Side-chain replacements in a minibinder against a RelE/StbE family toxin

The target is an addiction module toxin of the RelE/StbE family from Pseudomonadota.

Target sequence: MELVWTPRARRAREEAIDYIAQDNPVAALGQLDEIERQTDMLIQHPEMGRPGRVEGTRELVISRTPFIVVYRLRPRARRIELIRFLHGAQQWPKT

Starting binder sequence: DKKREKLYKKYKKQYKKAAKLAKKLIASEDPDSEESKKLKKELTKALRELTILLSGFPDLSAARPAFAVFRNAKYQ

In silico complex, binder last:
């Protein structure tokens, strides 16, 4: 099972880390480590997230951070696609 | 695959640098000193470089064993 960050999700992760690092780069490093470590766990536990807001997606709440990763499983392709990276208060999808 | 191995080596080196900088900041007695301000700027730059390197892995499965090994060797 392969884990793939979509371009949009990668950019959102980069922007979130850059924003934190402006004032607290130690915290930013810690949160980046948590994000990478916890999303890595999806390889062994692809259903550890909750059913997502949008049908066909799941959501992983990243402990010790304010972030949520939206992902979808592609079993035929043997891939886990990380499609969005959100702050927990952020609305997605917008209605 | 040479590109993947090269990126992994770069990421590992950059992560160790960032971890050392963070350790120095945590141990700092005066977070507002000029030395601490310099360390914050250096760590912010190191973080930027880490996020850029992660963007170079669009298929993380190709880089995954490298990340897992590096991550399990956590600094303190």
């Amino acid at each position: 099972m392969e884990l793939v960050w979509t371009p949009r999700a990668r950019r959102a992760r980069e922007e979130a880390i850059d924003y934190i690092a402006q004032d607290n780069p130690v915290a930013a490093l810690g949160q980046l480590d948590e994000i990478e470590r916890q999303t890595d766990m999806l390889i062994q536990h692809p259903e550890m997230g909750r059913p997502g807001r949008v049908e066909g997606t799941r959501e992983l709440v990243i402990s010790r951070t304010p972030f949520i990763v939206v992902y979808r499983l592609r079993p035929r392709a043997r891939r886990i696609e990380l499609i969005r990276f959100l702050h927990g208060a952020q609305q997605w999808p917008k209605t | 695959d040479k590109k993947r191995e090269k990126l992994y080596k770069k990421y590992k080196k950059q992560y160790k640098k960032a971890a050392k900088l963070a350790k120095k900041l945590i141990a700092s007695e005066d977070p507002d000193s000029e030395e601490s301000k310099k360390l914050k700027k250096e760590l912010t730059k190191a973080l930027r470089e880490l996020t850029i390197l992660l963007s170079g892995f669009p298929d993380l499965s190709a880089a995954r064993p490298a990340f897992a090994v590096f991550r399990n060797a956590k600094y303190q």

All complexes described here are computer models, and every binding outcome is a prediction drawn from them rather than a measurement.

Variant 1 makes the replacements Leu47Lys and Ser61Met in the starting binder, and predicted affinity falls. Leu47, in the binder's second helix, originally rests on target Pro25, Ala28 and Leu29, while Ser61, in the binder's long C-terminal loop, lies against target Glu2. The variant has no reliable pose, so its contacts are unknown. Placing a charge on a nonpolar patch is a plausible cause, although Met61 may contribute. The starting design remains the current lead.

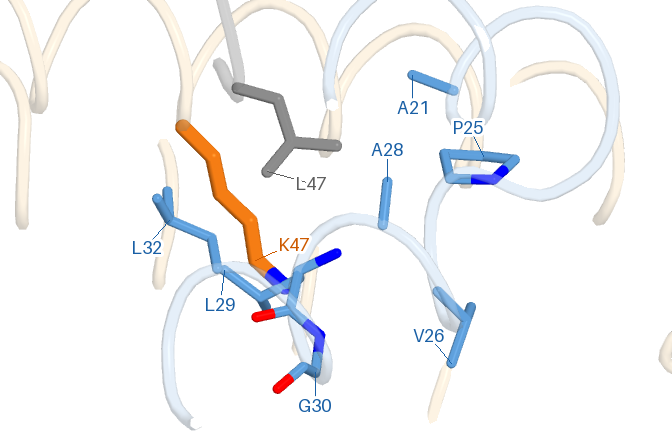
Binder Leu47Lys near target Pro25, Ala28, Leu29 and Leu32, with the variant laid onto the earlier design's pose, the old side chain gray, the new one orange and target residues blue. Each close-up shows one of several predicted models, with close polar atoms joined by dashes; a bond that most other predictions lack is treated as absent in the text.

Variant 2 combines Thr44Ile with Phe67Met, and predicted affinity rises sharply. In the second helix, Thr44 touches target Ala21 and hydrogen-bonds to its backbone, whereas Ile44 packs against target Pro25. In the loop, Phe67 has no persistent partner and Met67 only grazes target Asp33. Binder Arg48 loses its salt bridge to target Asp18, and binder Arg71 approaches the like charge of target Arg37. A hydrocarbon side chain against the proline ring may outweigh these costs, but the two replacements are not tested separately. Both are carried into the new lead.

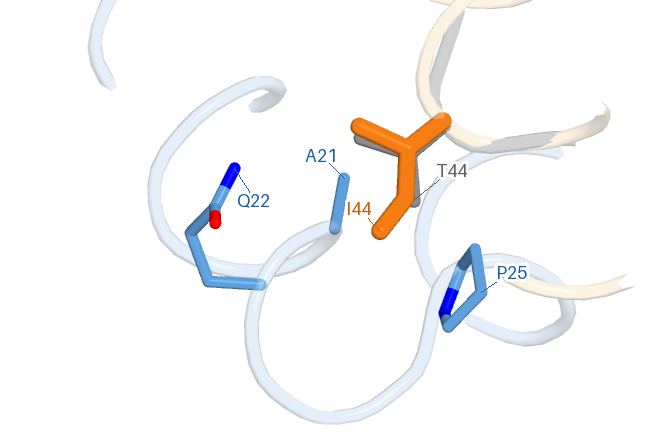
Binder Thr44Ile with target Ala21, Gln22 and Pro25.

In variant 3, Tyr15Phe and Ala18Thr together are predicted to be severely damaging. Both positions lie in the first helix and contact target Leu29 in the current lead, and the variant cannot be placed on the target with confidence. One possibility is that the branched, polar threonine fits poorly where alanine allows a close approach to the leucine. The lead is unchanged.

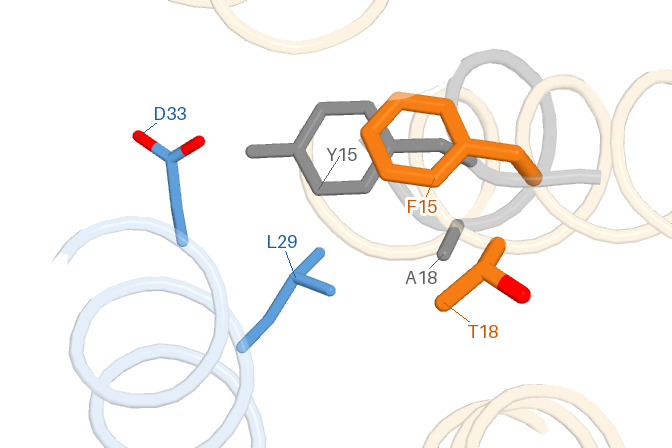
Binder Tyr15Phe and Ala18Thr with target Leu29 and Asp33.

Variant 4, carrying Pro58Tyr and Arg71Lys, is inferior by the score. At the end of the second helix, Pro58 shares a backbone hydrogen bond with target Trp5, which gives way to packing by Tyr58 on the same residue. In the loop, Arg71 contacts target Asp33 and Arg37, with a salt bridge to the former, while Lys71 lies against target Asp40. The binder shifts, and its Phe70 leaves target Leu29. Salt bridges form from binder Arg48 to target Asp18 and from binder Asp59 to target Arg10. Accommodating the bulky tyrosine may disturb the fit, though so broad a rearrangement obscures the cause. Neither replacement is kept.

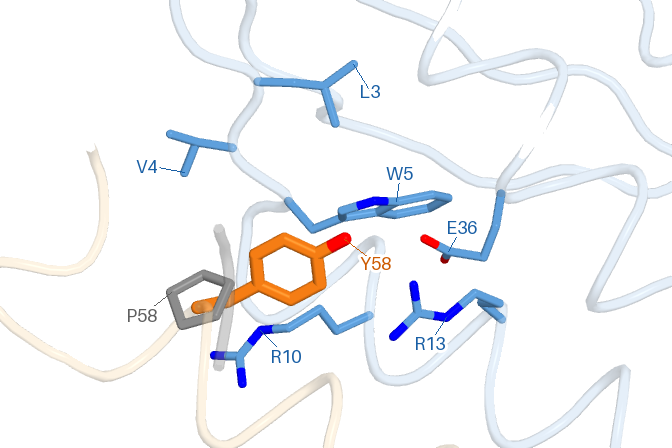
Binder Pro58Tyr with target Trp5, Arg10 and neighboring residues.

With Leu54Met and Arg64Lys in variant 5, predicted affinity drops steeply. In the current lead, Leu54 of the second helix sits against target Arg13 and Leu32, and Arg64 of the loop forms a salt bridge with target Asp40. No dependable pose emerges for the variant. Both replacements preserve chemical class, which suggests that shape matters at one or both sites: methionine lacks the branch of leucine, and lysine lacks the broad hydrogen-bonding head of arginine. The lead stands.

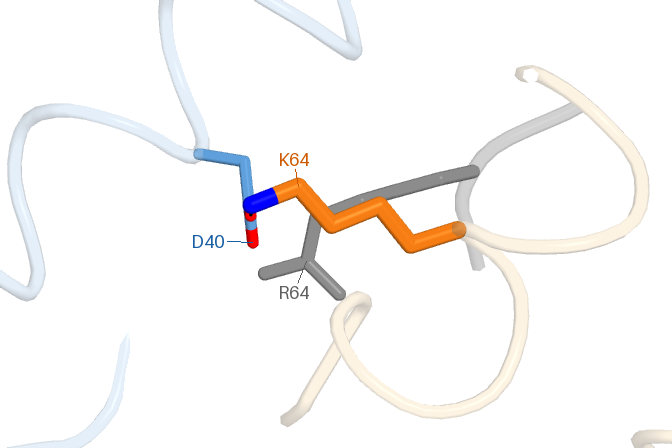
Binder Arg64Lys with target Asp40.

Variant 6 introduces Ser55Asn and Ser61Thr, a pair predicted to be advantageous. Ser55, late in the second helix, hydrogen-bonds to target Glu14 and, through its backbone, to target Arg10. Asn55 preserves both bonds and also packs against that glutamate. Binder position 61 remains peripheral, exchanging glancing contacts with target Leu3, Asp40 and Ile43 for one with target Glu2. The larger amide plausibly fills this polar site better than serine does, although its effect is not isolated. This variant becomes the current lead.

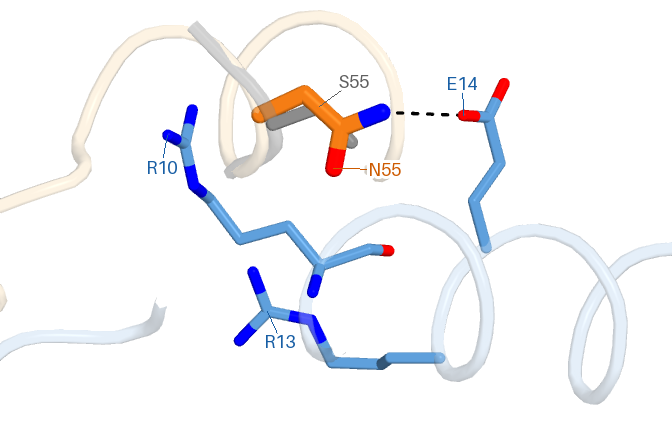
Binder Ser55Asn with target Arg10, Arg13 and Glu14.

Lys12Glu and Tyr75Glu, in variant 7, leave predicted affinity essentially unchanged. Neither position 12 in the first helix nor position 75 near the binder's C-terminus holds a lasting contact with the target, before or after replacement. Binder Ile44 gains a contact with target Gln22, to no evident benefit. The added negative charges presumably lie too far from the interface to matter, and they are not adopted.

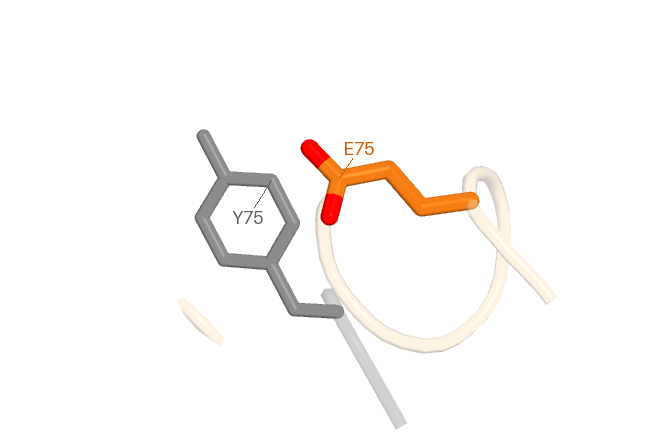
Binder Tyr75Glu, with the old binder laid onto the new pose and no target residue close enough to be drawn.

Variant 8 pairs Arg48Lys with Glu49Lys in the second helix and is predicted to be tolerated. Arg48 only brushes target Asp18 in the current lead, whereas Lys48 forms salt bridges with target Glu14 and Asp18. Binder position 49 stays clear of the target. The new ion pairs bring no net gain, perhaps because exposed charges are already well satisfied by water. The lead is retained.

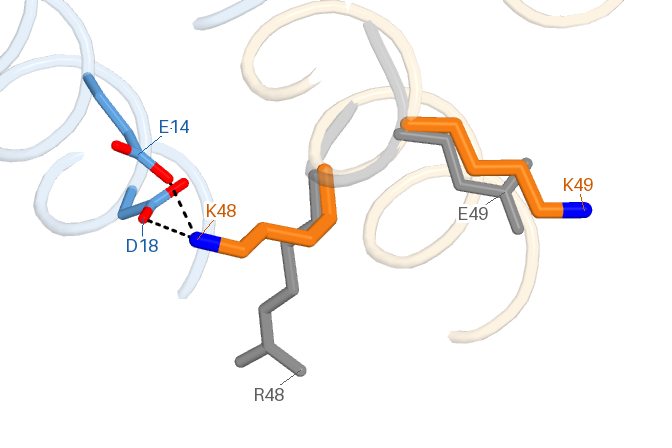
Binder Arg48Lys and Glu49Lys with target Glu14 and Asp18.

Variant 9, with Tyr15Thr and Ile44Glu, is far inferior by the score. The short Thr15 no longer reaches target Leu29, on which Tyr15 rests. Glu44 lies against target Ala21 and Gln22, giving up the contact of Ile44 with target Pro25. Each replacement thus removes packing from the same nonpolar stretch of the target, a likely reason for the loss, though their shares are unknown. Both are discarded.

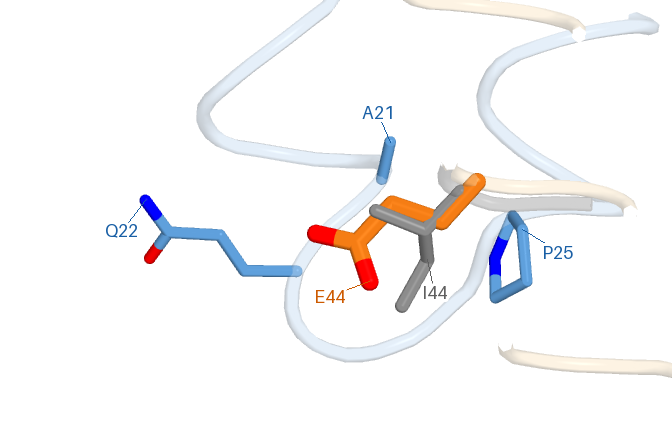
Binder Ile44Glu with target Ala21, Gln22 and Pro25.

For variant 10, Tyr15Phe and Ile26Leu, predicted affinity holds steady. Phe15 maintains the contact with target Leu29 and also touches target Asp33. Leu26, further along the first helix, meets target Val26 as isoleucine does, and binder Ala22 joins it there. The ring at binder position 15 therefore appears to matter more than its hydroxyl, which points to Ala18Thr as the likelier source of the loss in variant 3. The lead does not change.

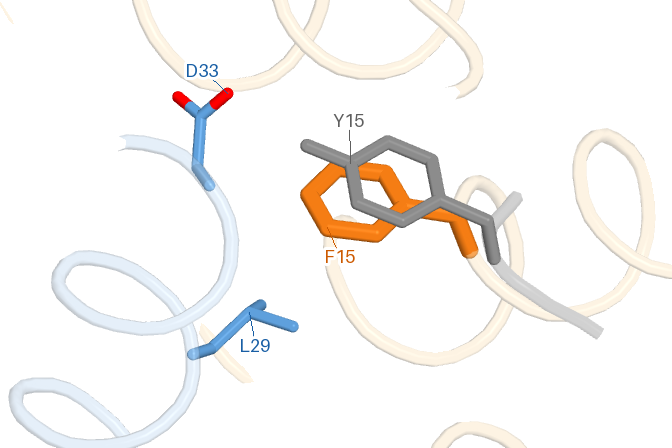
Binder Tyr15Phe with target Leu29 and Asp33.

Variant 11 brings Thr61Ser and Arg71Tyr to the loop and is level with the current lead by the score. Ser61 trades the faint contact of threonine with target Glu2 for equally faint ones with target Leu3, Trp5, Glu36 and Asp40. Tyr71 gives up the packing of arginine on target Arg37 without finding another partner, while binder Arg64 gains contact with target Glu36. Arg71 thus seems dispensable here, and the harmless return to Ser61 hints that Asn55 accounts for the gain in variant 6. Neither replacement is carried forward.

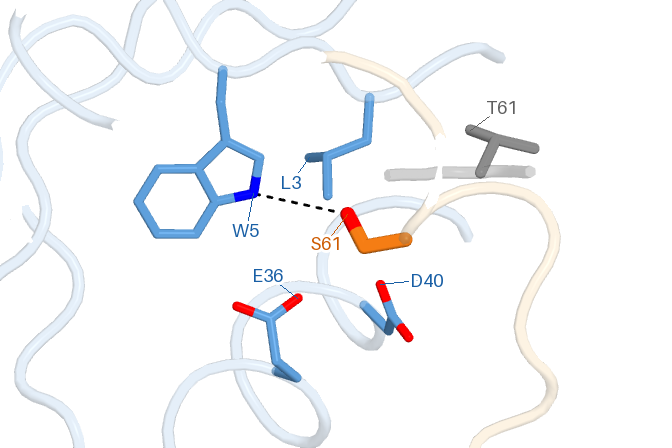
Binder Thr61Ser with target Leu3, Trp5, Glu36 and Asp40, the old binder laid onto the new pose.

Variant 12 contains Leu25Phe and Leu54Phe, and predicted affinity falls markedly. In the current lead, Leu25 of the first helix contacts target Val26, and Leu54 contacts target Arg13 and Leu32. The variant's placement is too uncertain to assign contacts. Rigid aromatic rings may be too large for one or both sites. Together with variant 5, this suggests a specific preference for leucine at binder position 54, although each test includes another replacement. Both leucines stay.

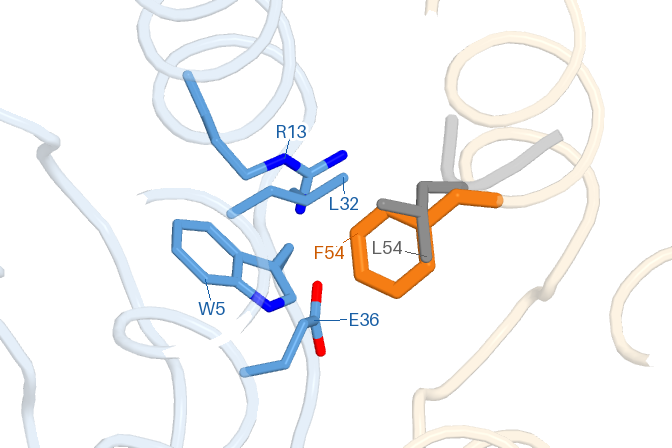
Binder Leu54Phe with target Trp5, Arg13, Leu32 and Glu36.

In variant 13, Pro58Gly and Ala68Ser raise predicted affinity. Pro58 packs on target Arg10 and has a backbone hydrogen bond to target Trp5, whereas Gly58 retains only a light touch on the arginine. Loop position 68 has no stable partner as either residue. The binder shifts: its Asp59 leaves the like charge of target Glu2 for a salt bridge with target Arg10, its Ile44 reaches target Gln22, and its Arg64 nears the like charge of target Arg13. Glycine may let the helix end settle more comfortably, but this is uncertain, and the same Asp59 salt bridge appears in the inferior variant 4. Both replacements enter the current lead.

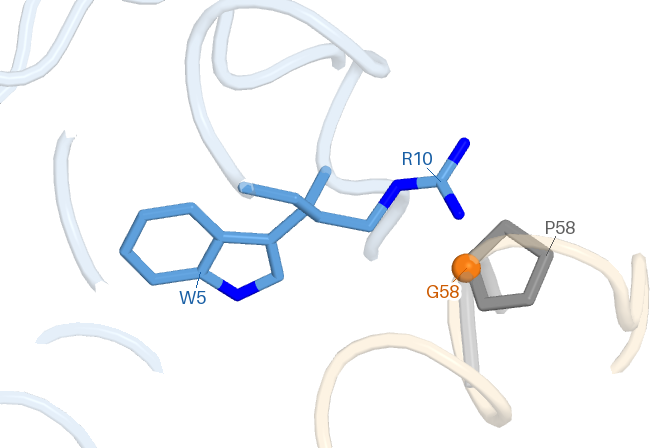
Binder Pro58Gly with target Trp5 and Arg10.

Variant 14, Leu7Lys with Arg48Lys, is predicted to be damaging. Position 7, early in the first helix, is out of contact with the target in both designs. Arg48 has a salt bridge to target Asp18 in the current lead, and Lys48 keeps it while adding target Glu14. Binder Ile44 slips off target Gln22. These contacts do not readily explain the decline. Since Lys48 is tolerated in variant 8, losing Leu7 may disturb the binder's own packing. The variant is set aside.

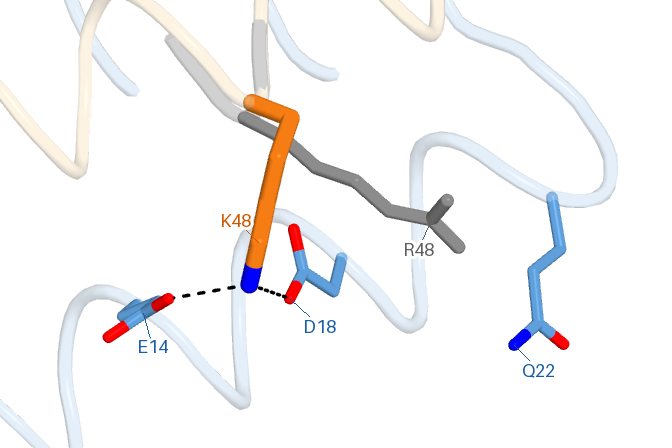
Binder Arg48Lys with target Glu14, Asp18 and Gln22.

Asp32Asn and Thr61Pro, in variant 15, make no appreciable difference to predicted affinity. Position 32, in the loop between the binder's helices, has no regular contact with the target as either residue. Thr61 skims target Glu2 and Arg79, and Pro61 skims only the glutamate. Such marginal involvement probably explains why serine, threonine and proline are all accepted at binder position 61. The lead is kept.

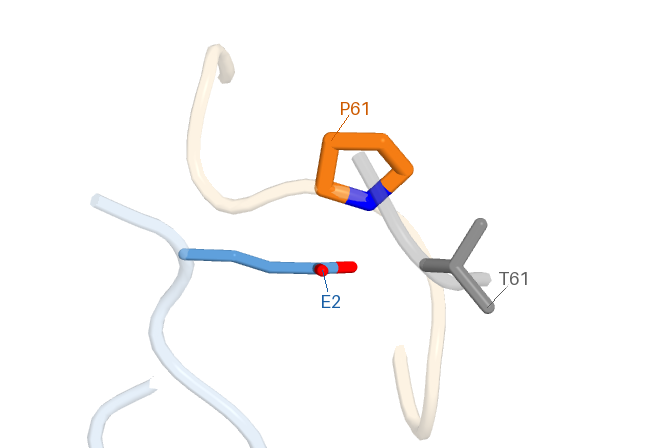
Binder Thr61Pro with target Glu2, the old binder laid onto the new pose.

Variant 16 applies Arg48Lys and Glu49Lys to the current lead, and the pair is predicted to be tolerated. Lys48 extends the salt bridging of arginine from target Asp18 to target Glu14 as well, and binder position 49 remains uninvolved. Binder Ile44 loses target Gln22 and binder Asp59 loses its salt bridge to target Arg10, so neither contact appears essential. The result adds to the suspicion that Leu7Lys causes the decline in variant 14. The pair is not adopted.

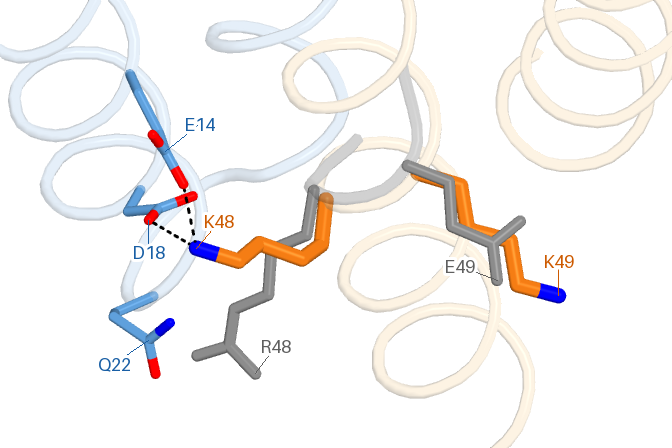
Binder Arg48Lys and Glu49Lys with target Glu14, Asp18 and Gln22.

Variant 17 combines Leu50Tyr with Gly58Ala, and predicted affinity falls a long way. Leu50, in the second helix, rests on target Leu32. Tyr50 keeps that contact and adds packing and a hydrogen bond with target Glu36, while Ala58 loses the slight contact of glycine with target Arg10. Along the same binder helix, Ile44 parts from target Gln22, Leu47 from target Ala28 and Thr51 from target Ile17. The large ring may prop the helix away from the target, though alanine could also restrict the helix end. The lead is unchanged.

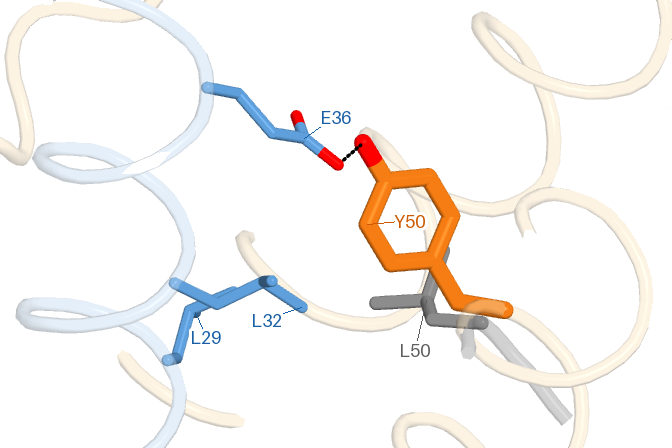
Binder Leu50Tyr with target Leu29, Leu32 and Glu36.

The best design overall is variant 13, which carries Thr44Ile, Ser55Asn, Pro58Gly, Ser61Thr, Phe67Met and Ala68Ser. It is far superior to the starting binder by the score, and its interface is modeled with confidence.

Final binder sequence: DKKREKLYKKYKKQYKKAAKLAKKLIASEDPDSEESKKLKKELIKALRELTILLNGFGDLTAARPAMSVFRNAKYQ

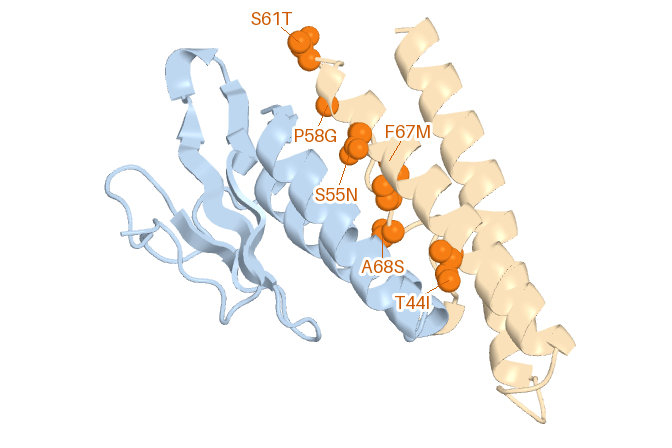
The whole final complex, with the target pale blue, the binder pale orange and the side chains that differ from the start shown as orange spheres.

The predictions favor a binder that covers target Pro25, Val26, Ala28, Leu29 and Leu32 with closely fitting nonpolar side chains. On the binder's second helix, this means isoleucine at 44 and leucine at 43, 47, 50 and 54, with Thr51 against target Glu14 and Ile17. On its first helix, the preference is for an aromatic ring at 15, a small alanine at 18, leucine at 25 and either isoleucine or leucine at 26.

Around this core, the models favor binder Asn55 hydrogen-bonding to target Arg10, Arg13 and Glu14, a flexible Gly58, and Arg64 paired with target Glu36 and Asp40. Binder position 48 accepts either arginine or lysine opposite target Asp18, and positions 12, 32, 49, 61, 71 and 75 allow some variation. Because all replacements are tested in pairs, individual preferences remain inferences. The predictions argue against charges at binder positions 44 and 47, a short side chain at 15, added bulk at 18, 25, 50, 54 or 58, and lysine at 7 or 64. Extra salt bridges or hydrogen bonds are not expected to compensate for a poorer nonpolar fit.